User: The site on bacterial pyruvate synthase subunit PorC presents a strand edge with backbone groups to pair, flanked by nonpolar and charged side chains. How does a minibinder cover such a mixed surface without stranding polar groups away from water?

Target: MLQKTIMSGIGGQGILFSGLAFAWAAMLEGHHVTYLPSYGAEMRGGITSCTIAISDEEIASPVASSPDYLVIMDNLSLQRLQNQTVSGGQVFINTSIVTTRPVRGDIEVVDVPVNELAIRTVGERYANMVMLGAFVSRTRLIKISTLIDNMEEILGKGKSRFKDKNIDALRTGYDFFSRET

Starting binder: GRRLRDELELVPDGKNRHKFTIRVFEEEGGVKRESELIYIVPLTKEQRERIEEIKRKLNESARELLKNNPEFSRLEFLVAMLRRFQELLRER

Expert: The starting design pairs its third strand with the backbone of target Val33 and Tyr35, and lays its second helix along the target loop from Glu58 to Val63. All structures and binding effects here are computed, not measured. Each variant is built on and compared with the current lead, initially this design.

User: Would Leu37Arg make predicted binding worse or better?

Expert: Far worse. Binder Leu37, on the third strand, rests against target Leu36 and Pro62, and with arginine the binder has no reliable placement. A charge probably suits this nonpolar patch poorly.

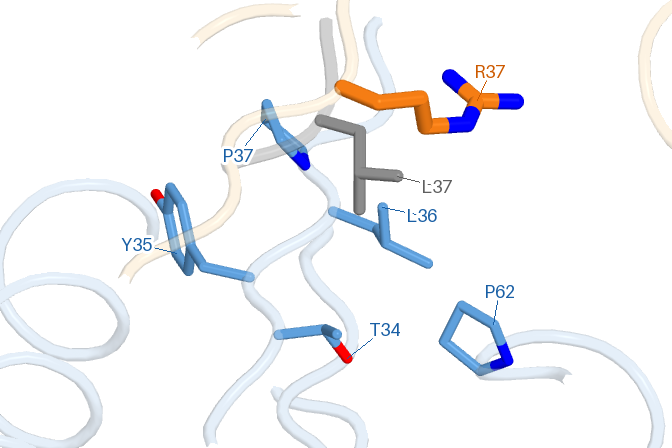
Leu37Arg near target Leu36 and Pro62, with the old side chain gray, the new one orange and target residues blue. Only one of the repeated predictions is pictured each time, with dashes for its possible hydrogen bonds; only those that persist from model to model count as bonds in the text.

User: Categorise Arg17Leu + Tyr39Arg + Gln86Phe: is it expected to enhance affinity, reduce it or be neutral?

Expert: It is expected to reduce affinity greatly. In the lead, binder Arg17 touches target Met27, binder Tyr39 hydrogen-bonds to target His32, and binder Gln86 bonds to the backbone of target Ile59. Phenylalanine cannot make that last bond, but the modelled complex is too uncertain to interpret, and no single replacement can be blamed.

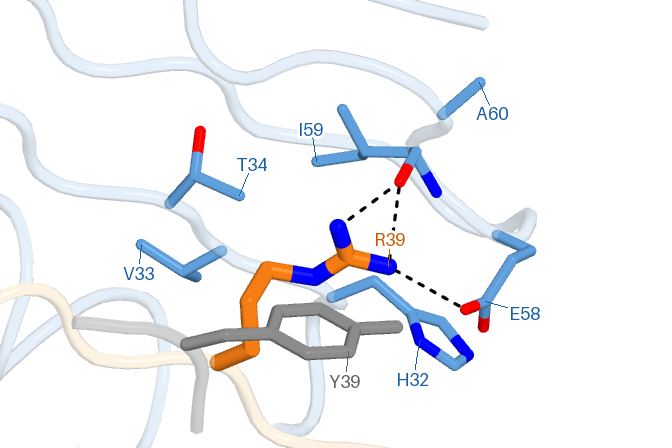
Tyr39Arg beside target His32, Thr34 and Glu58.

User: Should Leu78Arg + Arg83Phe + Gln86Asn be considered a downgrade from the current lead?

Expert: Yes, a large predicted downgrade, with no dependable bound arrangement. On the binder's second helix, Leu78 grazes target Leu36, while binder Arg83 has no steady partner. Adding charge at 78 or shortening the amide's reach at 86 could each contribute.

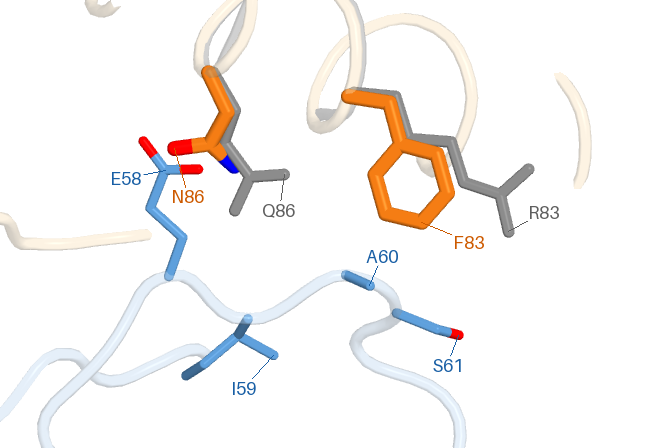
Arg83Phe and Gln86Asn, laid onto the earlier design's pose, near target Glu58 to Ser61.

User: Does Asp13Phe + Ile38Val + Arg90Lys reduce the modelled hold on the target?

Expert: Yes, the modelled hold is reduced, so the starting design stays. The three positions keep their respective target partners, Trp24, Tyr35 and Glu58, but binder Ile40 loses contact with target Trp24. That loss may matter, though its cause is not isolated.

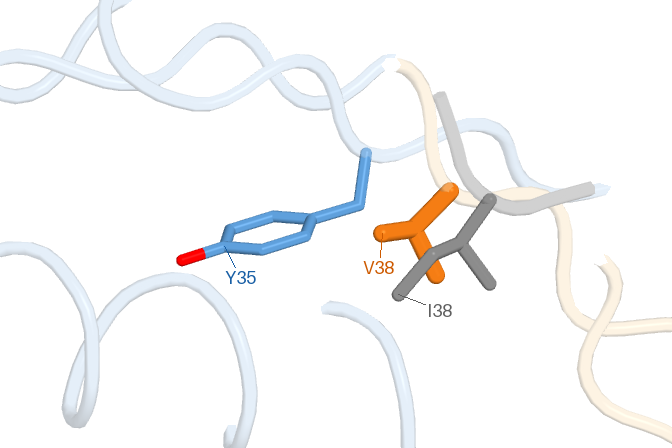
Ile38Val against target Tyr35.

User: Would Ile40Leu make the binder worse or better?

Expert: Far better in the prediction, and it becomes the current lead. Binder Ile40, on the third strand, touches target Trp24 and Met27 and pairs with the backbone of target Val33. Leucine keeps all this and also packs against target Ala23 and Val33. Moving the branch one carbon outward seems to fit the same nonpolar volume more snugly into this pocket. Nearby, binder Val41 and Pro42 gain contacts with target His32 and Gly30, although binder Asp13 leaves target Trp24.

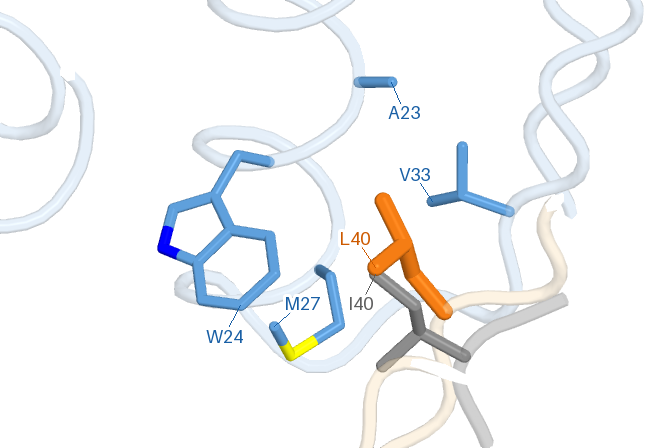
Ile40Leu among target Ala23, Trp24, Met27 and Val33.

User: How would you categorise Val41Arg?

Expert: As affinity-neutral in the model, so it is not kept. Either side chain lies against target His32, and arginine finds no charged partner here. Binder Tyr39 loses its hydrogen bond to that histidine at no evident net cost.

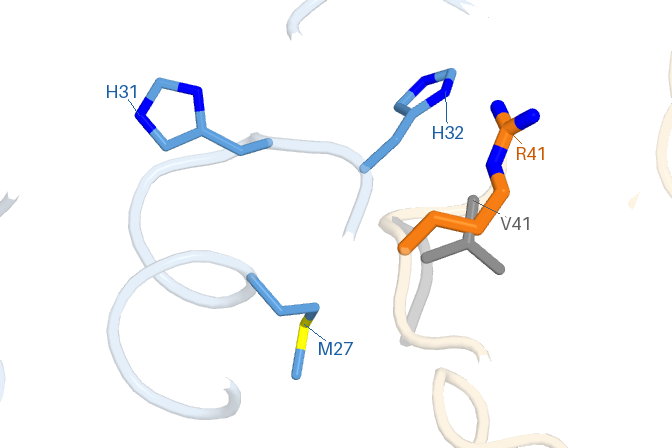
Val41Arg near target Met27, His31 and His32.

User: Is Asp6Ile a downgrade?

Expert: No, it is predicted to be a lateral move, and the lead stands. Neither residue at this position on the binder's first strand makes a steady target contact.

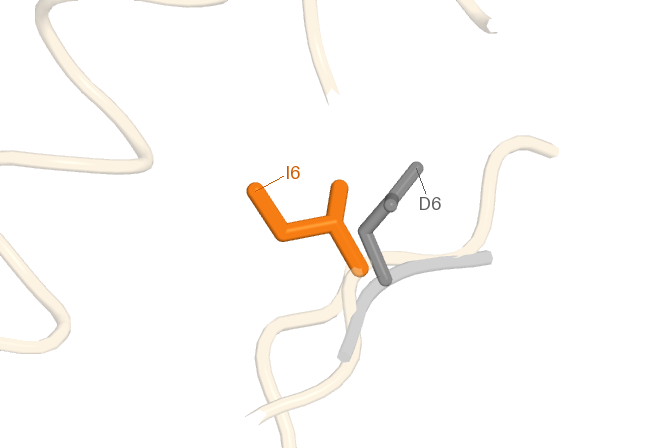
Asp6Ile, with no target residue close enough to draw.

User: Does Asp13Ile loosen the predicted hold?

Expert: No, the predicted hold is about the same, and the lead is unchanged. Binder Asp13, on the first strand, sits near the like charge of target Glu153. Isoleucine removes that pairing and contacts target Trp24 and Met27, but binder Arg17 loses its salt bridge to target Glu153. These and other contact shifts may cancel out.

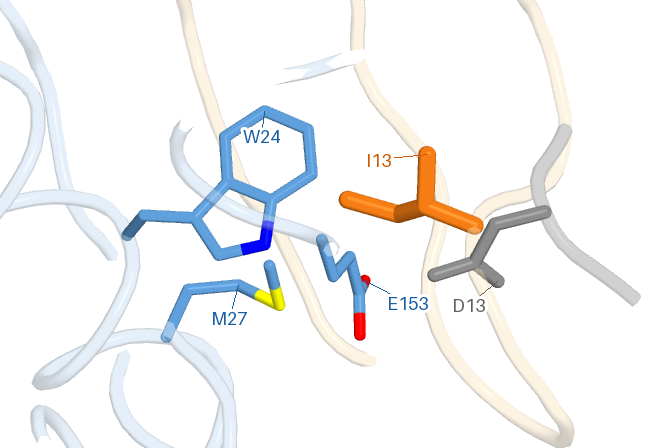
Asp13Ile beside target Trp24, Met27 and Glu153.

User: Would Leu82Gln make computed binding worse or better?

Expert: Worse. Binder Leu82, on the second helix, covers target Thr34 and Pro62. Glutamine keeps the proline contact and hydrogen-bonds to the backbone of target Ile59, but gives up the threonine. The new bond apparently does not repay the lost packing and the cost of taking an amide out of water.

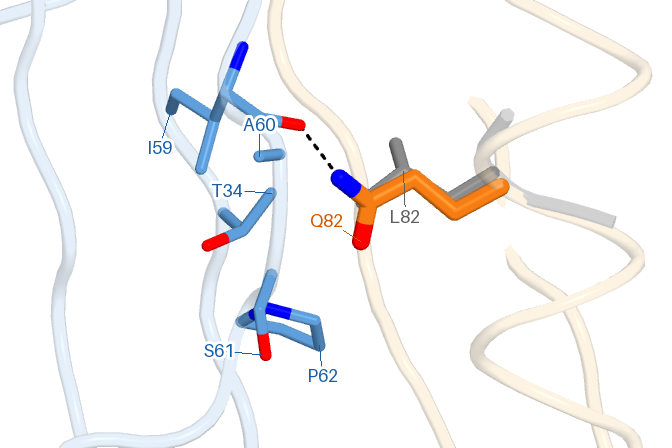
Leu82Gln near target Thr34, Ile59 and Pro62.

User: Categorise Asp13Ile + Tyr39Val + Val41Arg: enhancing, reducing or neutral?

Expert: It is predicted to enhance affinity, and all three replacements enter the current lead. Binder Ile13 meets target Trp24 and Met27. Binder Val39 trades the tyrosine's hydrogen bond to target His32 for packing against target Thr34, while binder Arg41 stays on the histidine and adds a salt bridge to target Glu58.

Asp13Ile and Val41Arg are each neutral alone, so perhaps removing the bulky tyrosine lets the arginine reach the glutamate. Without Tyr39Val on its own, its direct effect cannot be separated from such cooperation.

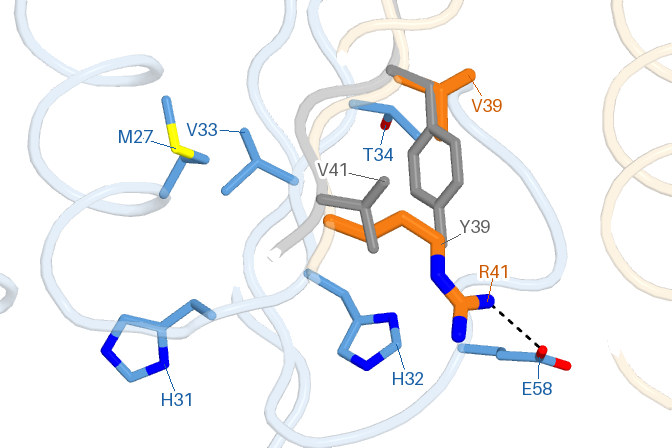
Val41Arg and Tyr39Val near target His32, Thr34 and Glu58.

User: On this lead, should Asp6Ile count as a downgrade?

Expert: No, the model again gives a sideways step. The position still has no lasting target contact, and aspartate stays.

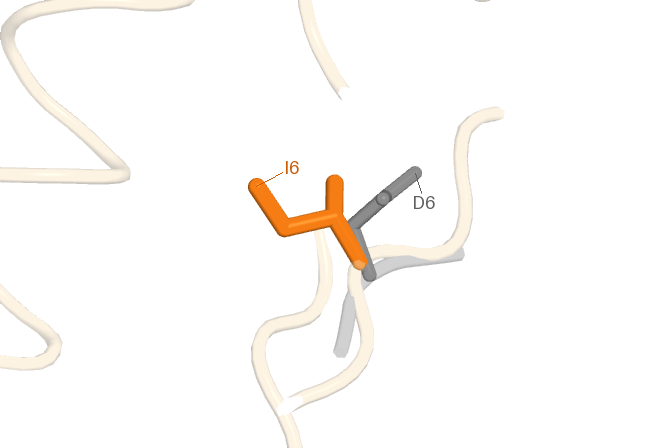
Asp6Ile, with no target residue within drawing range.

User: Does Ile13Val + Ile38Leu + Gln86Trp weaken the expected hold?

Expert: Yes, the expected hold is far weaker. Binder Val13 keeps target Trp24 but no longer reaches Met27, and binder Leu38 preserves the contacts with target Tyr35. Binder Trp86 retains the loop contacts and adds target His32, while binder Arg41 loses both that histidine and its salt bridge. The large indole may displace the arginine, though the other replacements could share responsibility.

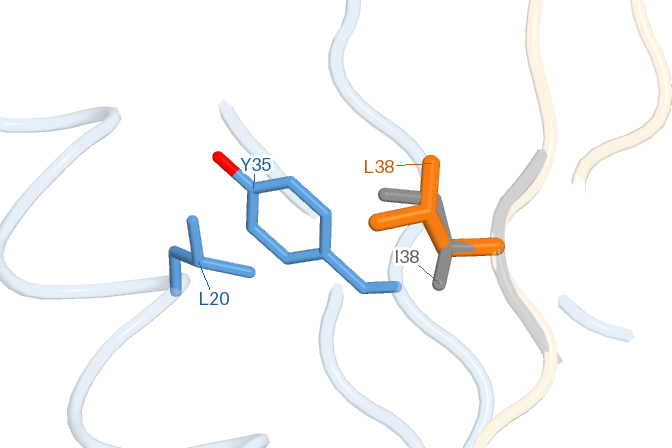
Ile38Leu near target Leu20 and Tyr35.

User: Hypothetically, is the binder worse or better with Val39Lys?

Expert: Far worse, according to the prediction. Lysine exchanges valine's packing against target Thr34 for a salt bridge to target Glu58. Binder Arg90 loses its own bridge to that glutamate, and binder Arg41 comes off target His32. Another cation probably just competes for an acid that already has partners.

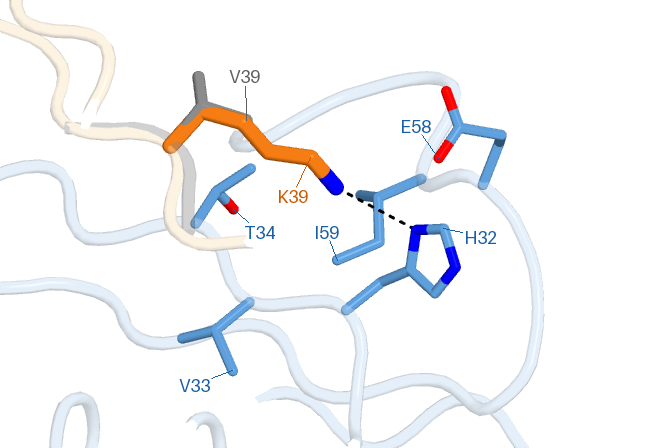
Val39Lys beside target His32, Thr34 and Glu58.

User: Which category fits Leu78Gly?

Expert: Strongly affinity-reducing, as modelled. Binder Leu78 only brushes target Leu36. That touch disappears, as does the contact of binder Arg41 with target His32, which seems too little to explain the drop. Glycine may destabilise the second helix or leave a gap in the binder's own packing.

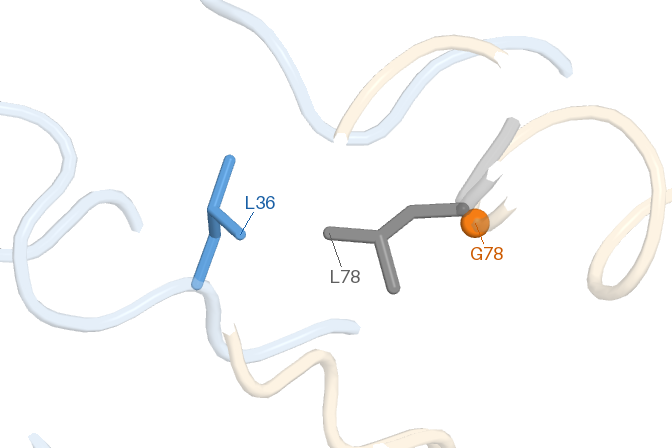
Leu78Gly near target Leu36.

User: Is Lys19Arg + Leu37Phe + Arg90Phe a step down from the current lead?

Expert: Yes, a large predicted step down. Binder position 19 loses a faint touch on target Trp24. Binder Phe37 adds target Thr34 to the leucine's contacts, while binder Val39 loses that threonine, and binder Phe90 lies against target Glu58 with no salt bridge. Crowding on the strand and the missing charge pair are both plausible causes.

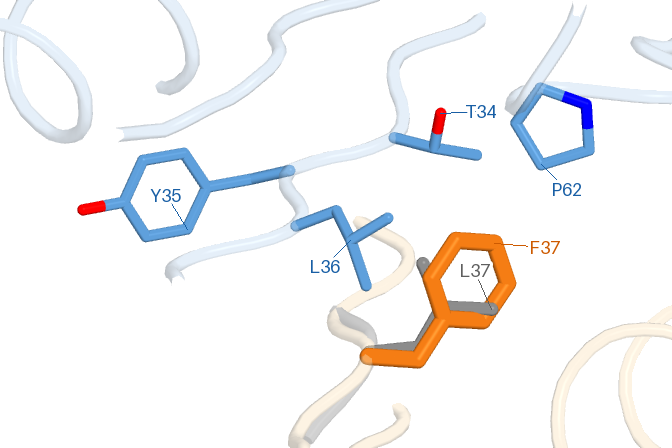
Leu37Phe among target Thr34, Leu36 and Pro62.

User: Does His18Val reduce how well the binder is predicted to hold on?

Expert: No, the predicted hold becomes firmer, making this the current lead. Binder His18, on the second strand, has no steady target contact, and valine only skims target Met27. Binder Pro42 gains target His32, while binder Ile13 loses target Met27. These shifts hardly explain the gain, though valine's preference for strands may steady the binder's sheet.

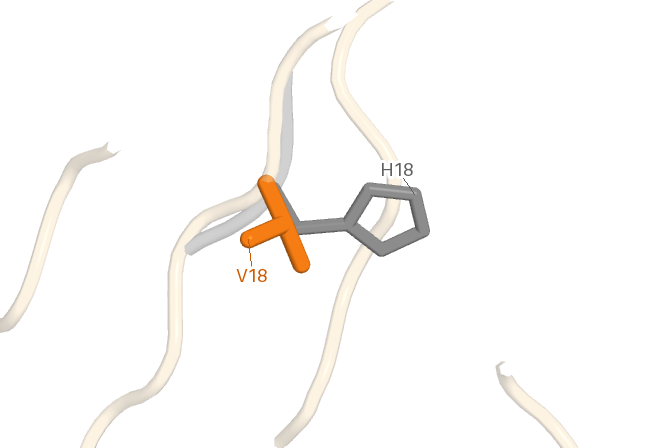
His18Val, with no target residue near enough to show.

User: Would Arg33His make things worse or better?

Expert: Neither, in the prediction, so it is not carried forward. Binder Arg33, on the third strand, lacks a regular target partner, and histidine makes only glancing contact with target Glu42.

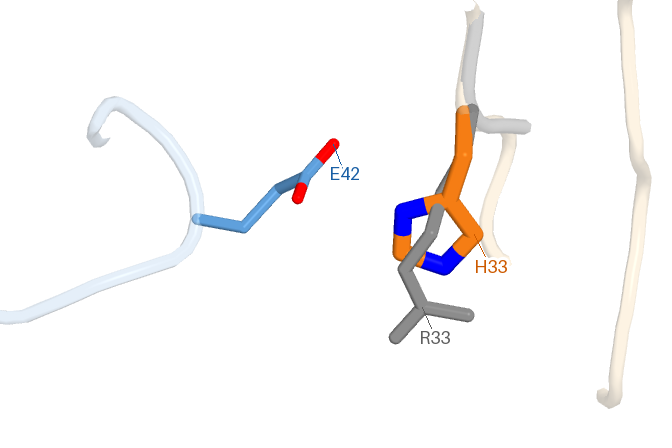
Arg33His near target Glu42.

User: Categorise Glu36His.

Expert: It is computed to be affinity-neutral, leaving the lead as it is. Binder Glu36 rests on target Pro37. Histidine keeps that contact and adds packing and a hydrogen bond with target Tyr39, so extra contacts alone do not guarantee a predicted gain.

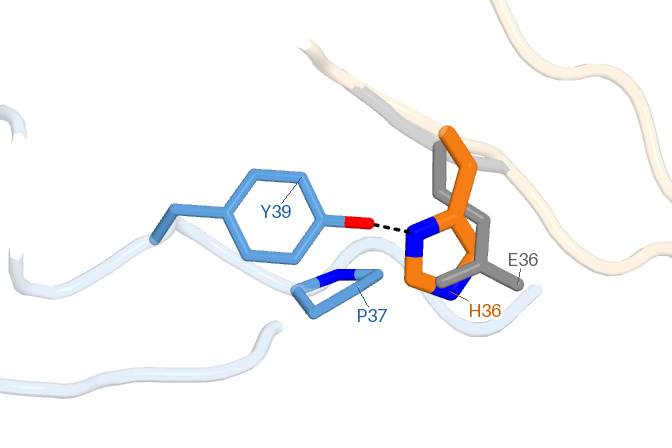
Glu36His beside target Pro37 and Tyr39.

User: Which design ranks best overall?

Expert: The one carrying Asp13Ile + His18Val + Tyr39Val + Ile40Leu + Val41Arg. It is predicted to bind far better than the start, with a confidently modelled interface.

Its sequence: GRRLRDELELVPIGKNRVKFTIRVFEEEGGVKRESELIVLRPLTKEQRERIEEIKRKLNESARELLKNNPEFSRLEFLVAMLRRFQELLRER

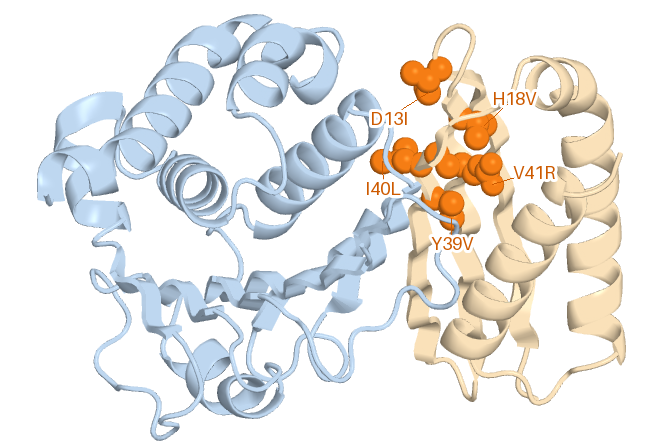
The whole final complex, with the target pale blue, the binder pale orange and side chains that differ from the start as orange spheres.

User: What does this target want from a binder?

Expert: The predictions favor a strand whose positions 38 and 40 pair with the backbone of target Tyr35 and Val33. The clearest side-chain preference is leucine over isoleucine at binder position 40, against target Ala23, Trp24, Met27 and Val33. Leucine also suits binder position 37, over target Leu36 and Pro62. Binder Ile13, Val39 and Arg41 are favored as a set, supplying nonpolar contact with target Trp24, a small side chain on target Thr34 and a cation for target Glu58.

On the binder's second helix, the favored design keeps nonpolar Leu75, Val79 and Leu82 against the target, Gln86 bonded to the backbone of target Ile59, and Arg90 paired with target Glu58. Binder Val18 and Leu78 matter despite little target contact, possibly by supporting the fold.

The predictions argue against arginine at binder position 37, lysine at 39, glycine at 78 and glutamine at 82. Aromatics at 37, 86 and 90 also warrant caution, though they appear only alongside other replacements.